Mutating a minibinder against a Demequina metallopeptidase domain

The target is a YgjP-like metallopeptidase domain-containing protein from Demequina.

Target sequence: MRGGFSNSSHTVLDMPRTNAEYRSGATAPEYTLTRKRMRTIRLRVVPPTGELKVSAPHATSVARIDAFVASKTRWIAARRAEIEGMAPRLEHGVQAEACREELEAWLEDLLPHWCERFGVEQPHISLRIMRSQWGSCRAATQRITLNLELARRGHDMAEYVLVHELSHLLEMNHGPRFYALMDRHLPDWRERKARLGRL

Starting minibinder: MKLFKDEDGEVFKPSEHTGGLGPEIPDEVVEKARNKEPLTEEDIEAAEVISDITPEFFAEAIRLVLAAGLDLQAKYIFFDGLEIVEE

Folding the sequences together gives this model.
């Protein structure tokens, strides 16, 4: 199971007339393999190092897993380049407070503007470091939480997330009515979502 | 009664959960929680949850939101710093 994991230096040179994929420690990326009860191979590129973690079904051969990983080399490189460009993870302290101040300054104009556009009273806004989400909404208590990281991603990203969470005050579910609100108020929201990316 | 407590110390009912912008918990995982099947580390990974939580805590949080009748919102739980507390 783990035999090819830590020393994946193998090269397959038996390809006289085809473009068969090679598995090589020099050309095939190293990865950590975990066998699980699952249906497919899953590949993750993990911040901050860009290390590869693979989860695979118990029955999937190491050769097939190696071939799968090798087939994703361009995707892996792109993800690693993205990770290399990322700022260090935001932590509590001076940087987080600077982000709070910046985001608060943006919200002085954004929040009244968008609440008027939506026809809602201004909700309570909490600004926090959030590891898995850009924002959240508790519509029953009219509370919206925004990720402090948005201050580092830009004003138009913070606006997008705010509009998304305000839409939840009117439509709880990500259904057709929710997306109609997004299309109406922020027609370029899909472009903003693509640029915001992952946490 | 069991309540959620977030990273900022705010206490709220599971019925007050709505959702947010982030990864979805897969339908298969939510259904396992609904059916009281044990959840696993693989289920946490499938949900793209970064927080250092146990499968038991993960399942309990999902089940509390489901018990509140919020089936669709159960896919969008914010786990960072989340605690389950008694009233």
């Amino acid at each position: 199971m783990r035999g090819g994991f830590s020393n994946s230096s193998h090269t397959v040179l038996d390809m006289p007339r085809t473009n068969a994929e090679y598995r090589s420690g020099a050309t095939a990326p190293e990865y950590t393999l975990t066998r699980k009860r699952m249906r497919t191979i899953r590949l993750r590129v993990v911040p901050p190092t860009g290390e590869l973690k693979v989860s695979a079904p118990h029955a999937t051969s190491v050769a097939r897993i190696d071939a799968f990983v090798a087939s994703k080399t361009r995707w892996i490189a792109a993800r690693r380049a993205e990770i290399e460009g990322m700022a260090p993870r935001l932590e509590h302290g001076v940087q987080a407070e600077a982000c709070r101040e910046e985001l608060e300054a943006w919200l002085e104009d954004l929040l009244p503007h968008w609440c008027e556009r939506f026809g809602v009273e201004q909700p309570h806004i909490s600004l926090r470091i959030m590891r898995s989400q850009w924002g959240s909404c508790r519509a029953a208590t009219q509370r919206i939480t925004l990720n402090l990281e948005l201050a580092r991603r830009g004003h138009d990203m913070a606006e997008y997330v705010l509009v998304h969470e305000l839409s939840h005050l009117l439509e709880m579910n990500h259904g057709p009515r929710f997306y109609a609100l997004m299309d109406r108020h922020l027609p370029d929201w899909r472009e903003r979502k693509a640029r915001l990316g992952r946490l | 009664m069991k309540l959620f407590k977030d990273e900022d110390g705010e206490v709220f009912k599971p019925s007050e959960h709505t959702g947010g912008l982030g990864p979805e918990i897969p339908d298969e995982v939510v259904e396992k929680a609904r059916n009281k099947e044990p959840l696993t580390e693989e289920d946490i990974e499938a949900a793209e949850v970064i927080s250092d939580i146990t499968p038991e805590f993960f399942a309990e949080a999902i089940r509390l939101v489901l018990a509140a009748g919020l089936d669709l919102q159960a896919k969008y739980i914010f786990f960072d710093g989340l605690e389950i507390v008694e009233e």

The binder lays a strand against target residues Trp134 to Cys137, with its Leu21 among the target's Trp134, Tyr160, Val161 and His164. Its acidic residues meet target Arg128, Arg138 and Arg143, while a helix and loop cover target Met172 to His174.

All structures and binding changes here come from computation, not experiment. Each step mutates the parent, the best design so far. Mutated residues belong to the binder, and their partners to the target.

Step 1. Problem: Asp6 forms a salt bridge with Arg138, and Phe12 rests against that arginine. Does p.Asp6Asn + p.Phe12Tyr enhance predicted affinity over the parent?

Solution: No, it is diminished, and the variant cannot be placed reliably. Losing the charge beside Arg138 may matter, but the mutations cannot be judged separately.

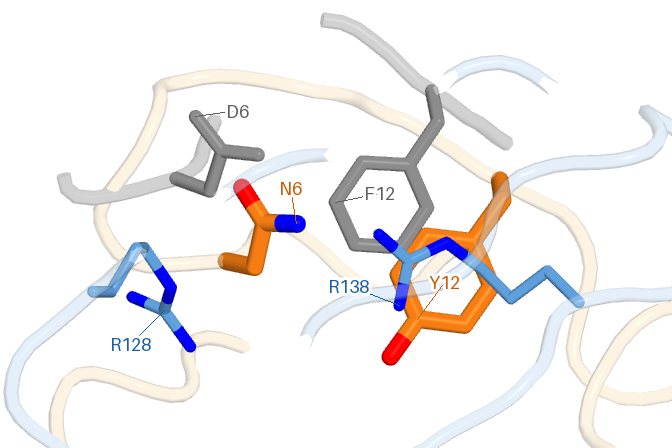
The p.Asp6Asn + p.Phe12Tyr sites near Arg128 and Arg138, with old side chains gray, new ones orange and target residues blue. Dashes in these pictures mark polar contacts in a single prediction; a bond that most other predictions lack is treated as absent in the text.

Step 2. Problem: Phe12 touches Arg138. Leu21 fills its largely hydrophobic site and hydrogen-bonds through its backbone to Trp134, Gly135 and Glu165. With p.Phe12Gln + p.Leu21Trp, would predicted binding get stronger?

Solution: No, it would weaken greatly, with no dependable pose. Tryptophan may be too bulky, though losing the Phe12 ring could also contribute.

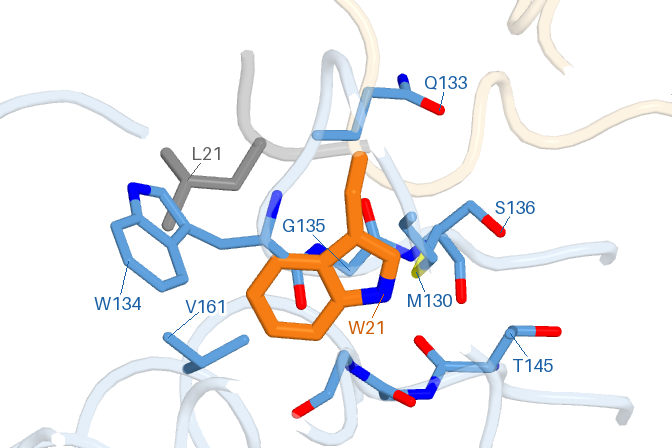
The p.Leu21Trp mutation laid onto the parent's pose, near Trp134, Gly135 and Val161.

Step 3. Problem: Thr18 touches Arg138, His168 and Met172 and hydrogen-bonds to the Ala139 backbone. Is the predicted effect of p.Thr18Ile positive, negative or null?

Solution: Negative, and the pose becomes uncertain. Isoleucine keeps the branching but lacks the hydroxyl, which suggests that the hydrogen bond matters.

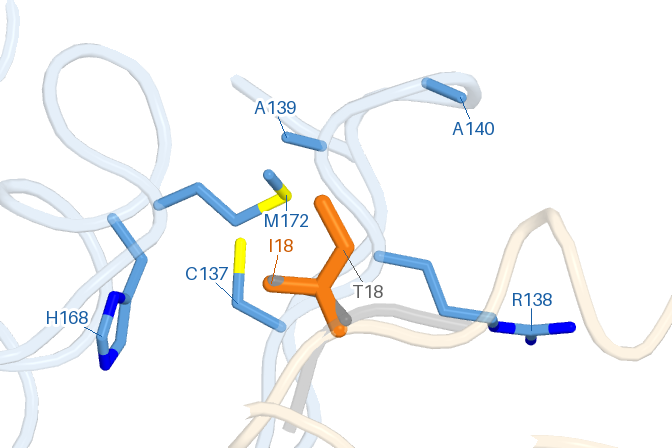
The p.Thr18Ile site beside Ala139, His168 and Met172.

Step 4. Problem: Gly20 only grazes its neighbors, among them Gly135, Ser136, His164, Glu165 and His168. Does modelled binding get worse or better with p.Gly20Leu?

Solution: Much worse, most likely, and no trustworthy pose emerges. The strand probably runs too close to the target here to admit a large side chain.

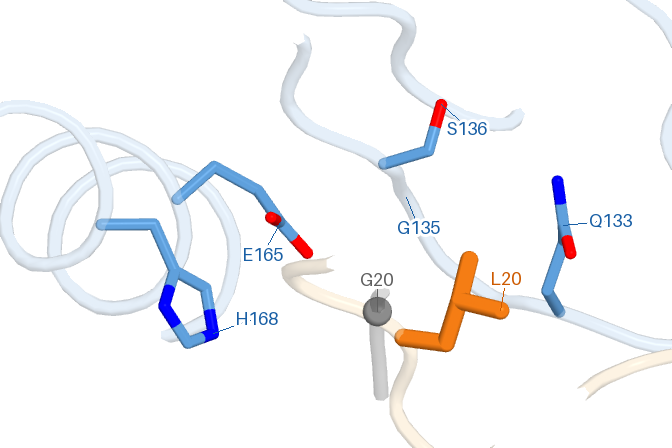
The p.Gly20Leu site among Gly135, Ser136, Glu165 and His168.

Step 5. Problem: Gln73, in a helix, lies against Met172 and hydrogen-bonds to Asn173. Does p.Gln73Glu show enhanced predicted affinity?

Solution: No, diminished, with the placement left in doubt. Glutamate has a similar shape but adds charge and cannot donate a hydrogen bond, which may suit these neutral partners poorly.

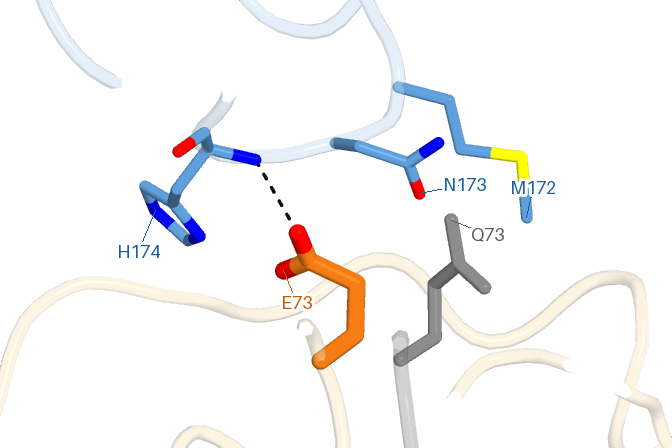
The p.Gln73Glu site beside Met172 and Asn173.

Step 6. Problem: Glu48, in a loop, has no persistent partner. If the binder carried p.Glu48His, would binding be expected to strengthen?

Solution: Yes, it would, and this variant becomes the parent. His48 settles against Arg198, perhaps because its ring offers a flat surface to the arginine. That contact comes and goes in later models, so the explanation is tentative.

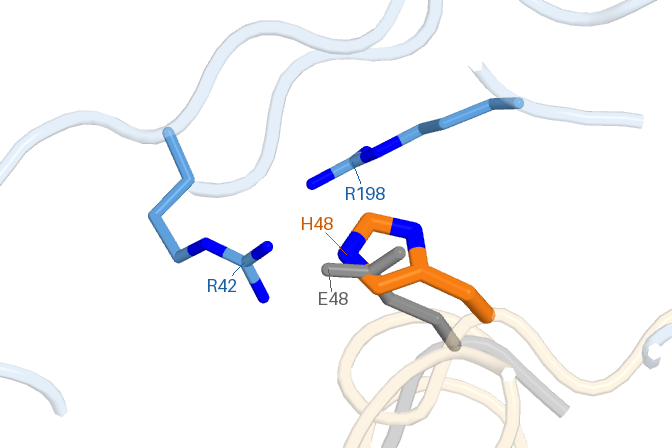
The p.Glu48His site with Arg42 and Arg198.

Step 7. Problem: Loop residue Glu16 leans on Arg138 and Ala140. Is the computed effect of p.Glu16Lys positive, negative or null?

Solution: Strongly negative, with no reliable pose. Placing a positive charge beside Arg138 probably introduces repulsion.

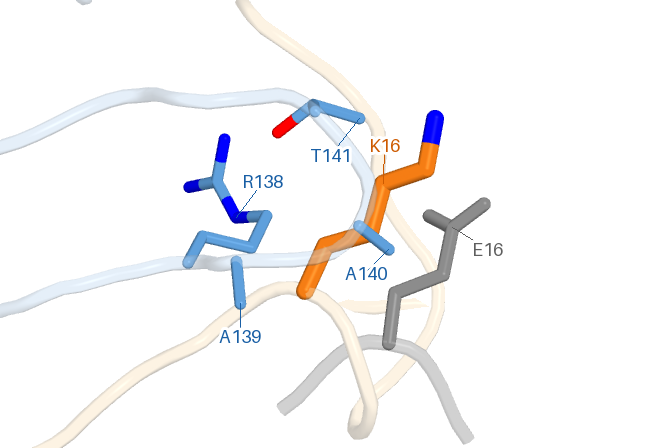
The p.Glu16Lys mutation laid onto the parent's pose, near Arg138 and Ala140.

Step 8. Problem: Glu7 lies along Arg128 and forms a salt bridge with it, while Leu72 touches Asn173. Is predicted binding worse or better with p.Glu7Gln + p.Leu72Gln?

Solution: Better, most likely, and both mutations carry forward. Each glutamine keeps its predecessor's partner, although the salt bridge goes. An amide may suit polar Asn173 better than leucine does, but neither mutation can claim the gain alone.

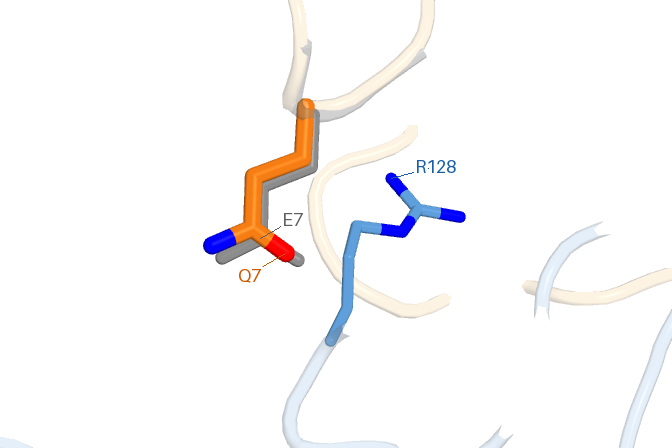
The p.Glu7Gln site beside Arg128, with the old binder laid onto the new pose.

Step 9. Problem: Phe78, in a loop, now rests on Gln133 and Ser136. Does p.Phe78Asn enhance predicted affinity?

Solution: Yes, and it joins the parent. Asn78 only brushes Met130, Gln133 and Ser136, so the contacts do not explain the gain. A large ring may simply fit this mostly polar spot poorly.

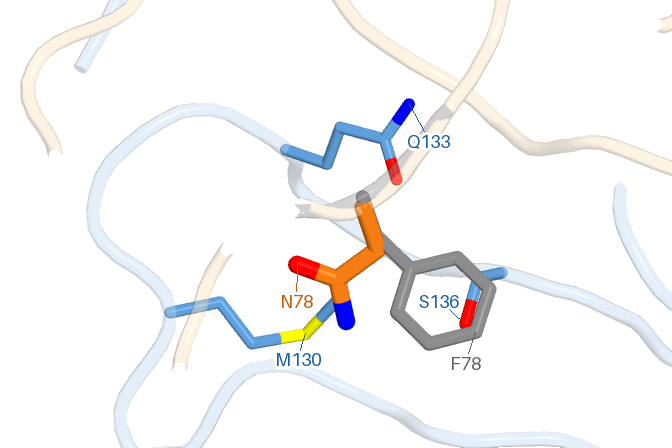
The p.Phe78Asn site near Met130, Gln133 and Ser136, with the old binder laid onto the new pose.

Step 10. Problem: Glu41 touches Arg42. Ile50 lies against Arg131, its backbone hydrogen-bonded to Ser132. Would p.Glu41Ala + p.Ile50Tyr strengthen modelled binding?

Solution: No, it would stay about the same, so the parent stands. Ala41 loses touch with the target, while Tyr50 keeps the isoleucine's contacts. Both sites may be tolerant, or their effects may cancel.

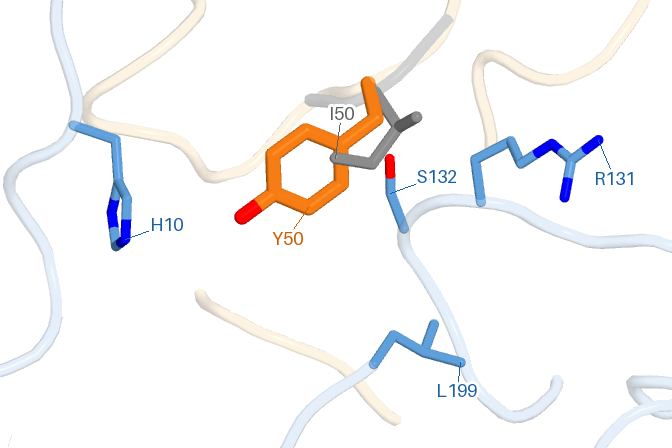
The p.Ile50Tyr site beside Arg131 and Ser132, with the old binder laid onto the new pose.

Step 11. Problem: Glu56 forms a salt bridge with Arg39, and Gln72 touches Asn173. Is the predicted effect of p.Glu56Gly + p.Gln72Tyr positive, negative or null?

Solution: Negative. Tyr72 keeps Asn173 and adds packing and hydrogen bonds with His174, and binder Glu42 pairs with target Lys72. Gly56, however, loses the salt bridge and may loosen its helix. These costs could outweigh the new contacts, though neither mutation is tested alone.

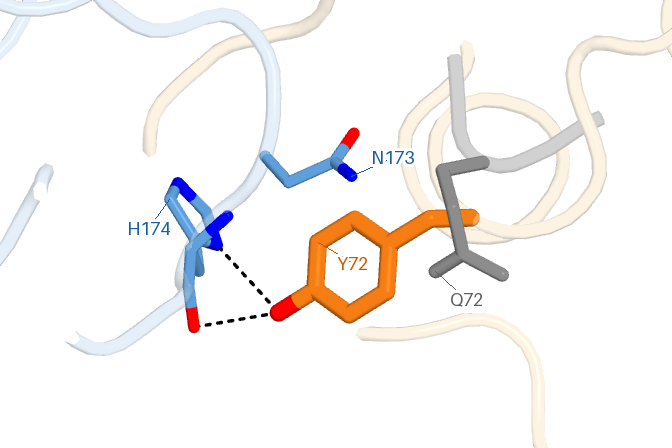
The p.Gln72Tyr site beside Asn173 and His174.

Step 12. Problem: Asp8 hydrogen-bonds to Ser126 and forms salt bridges with Arg128 and Arg143. Does computed binding get worse or better with p.Asp8Met?

Solution: Far worse, most likely. Met8 merely rests against Arg128. The loss probably reflects a polar network that needs a carboxylate to complete it.

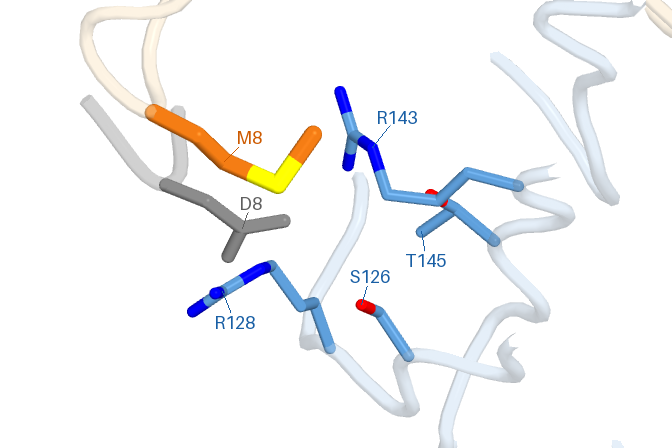
The p.Asp8Met site among Ser126, Arg128 and Arg143.

Step 13. Problem: Asp6 still forms its salt bridge with Arg138. Does p.Asp6Gln show enhanced predicted affinity?

Solution: No, it is greatly diminished. Gln6 hardly reaches Arg138. Binder Asp8 also loses its bonds to Ser126 and Arg128, and Glu16 leaves Arg138, despite added packing by binder Thr18, Ile44 and His48. Consistent with step 1, the charge at position 6 seems to steady this whole region.

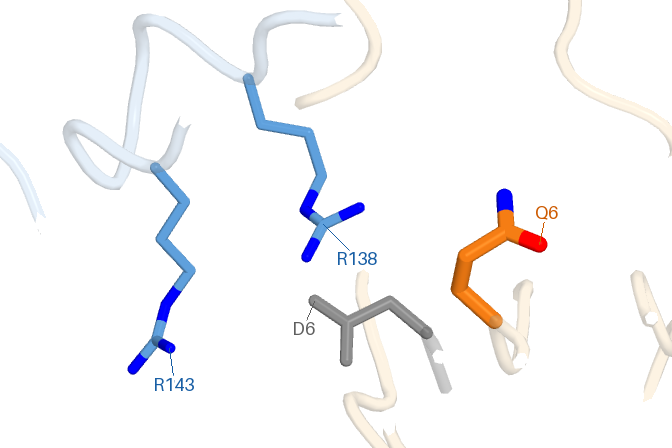
The p.Asp6Gln site near Arg138 and Arg143.

Step 14. Problem: Thr18 hydrogen-bonds to the Ala139 backbone and touches His168 and Met172, while Gln72 meets Asn173. With p.Thr18Val + p.Gln72Leu, would predicted binding get stronger?

Solution: No, it would weaken sharply. Val18 keeps the packing and adds Cys137 but loses the hydrogen bond, and Leu72 touches Asn173 and His174. Some packing appears elsewhere, yet binder Glu16 leaves Arg138 and Ala140, and Ile50 loses its bond to Ser132. The missing hydroxyl is a plausible cause, as in step 3, but restoring Leu72 may also cost something.

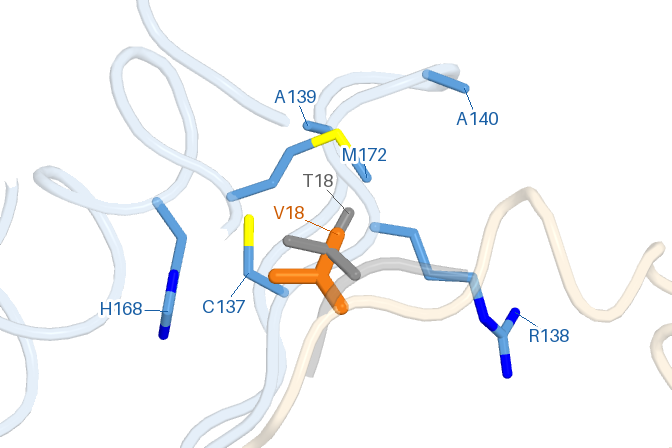
The p.Thr18Val site beside Cys137, Ala139, His168 and Met172.

Step 15. Problem: Thr18 bonds to Ala139, and Leu21 sits among Trp134, Tyr160, Val161 and His164. Is the modelled effect of p.Thr18Leu + p.Leu21Phe positive, negative or null?

Solution: Strongly negative, and the binder cannot be placed with confidence. Position 18 again lacks its hydroxyl and position 21 again carries an aromatic ring. Either could be responsible.

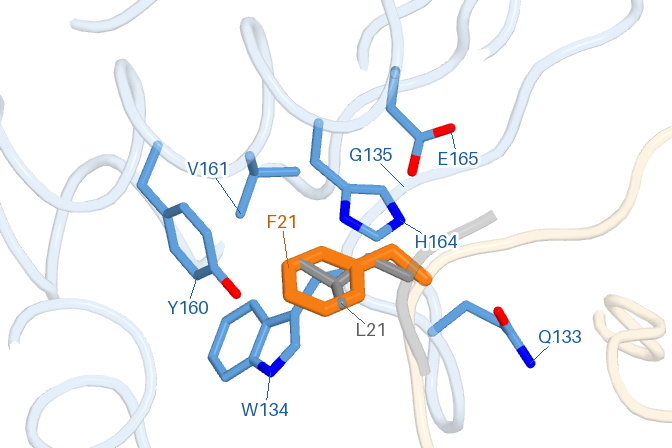
The p.Leu21Phe site among Trp134, Tyr160, Val161 and His164.

The best design overall comes from step 9 and carries p.Glu7Gln + p.Glu48His + p.Leu72Gln + p.Phe78Asn. Its predicted binding is far better than the start's, and its modelled interface is confident.

Final sequence: MKLFKDQDGEVFKPSEHTGGLGPEIPDEVVEKARNKEPLTEEDIEAAHVISDITPEFFAEAIRLVLAAGLDQQAKYINFDGLEIVEE

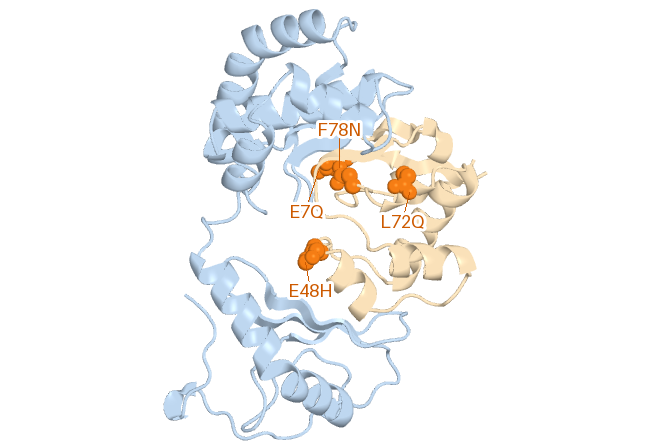
The final complex, with the target pale blue, the binder pale orange and side chains that differ from the start as orange spheres.

The predictions favor a binder strand that pairs with target Trp134 to Cys137. It carries a hydroxyl at Thr18 for the Ala139 backbone, glycine at position 20, and leucine at 21, although aromatic replacements for Leu21 appear only alongside other mutations. They favor acidic Asp6 and Asp8 against target Arg138, Arg128 and Arg143, and neutral Gln73 against target Met172 and Asn173. At the edges they favor histidine at 48, a small polar residue at 78, and glutamines at 7 and 72 as a pair. They argue against neutralizing Asp6 or Asp8, a positive charge at 16, a hydrophobic replacement at 18, bulk at 20 and a negative charge at 73.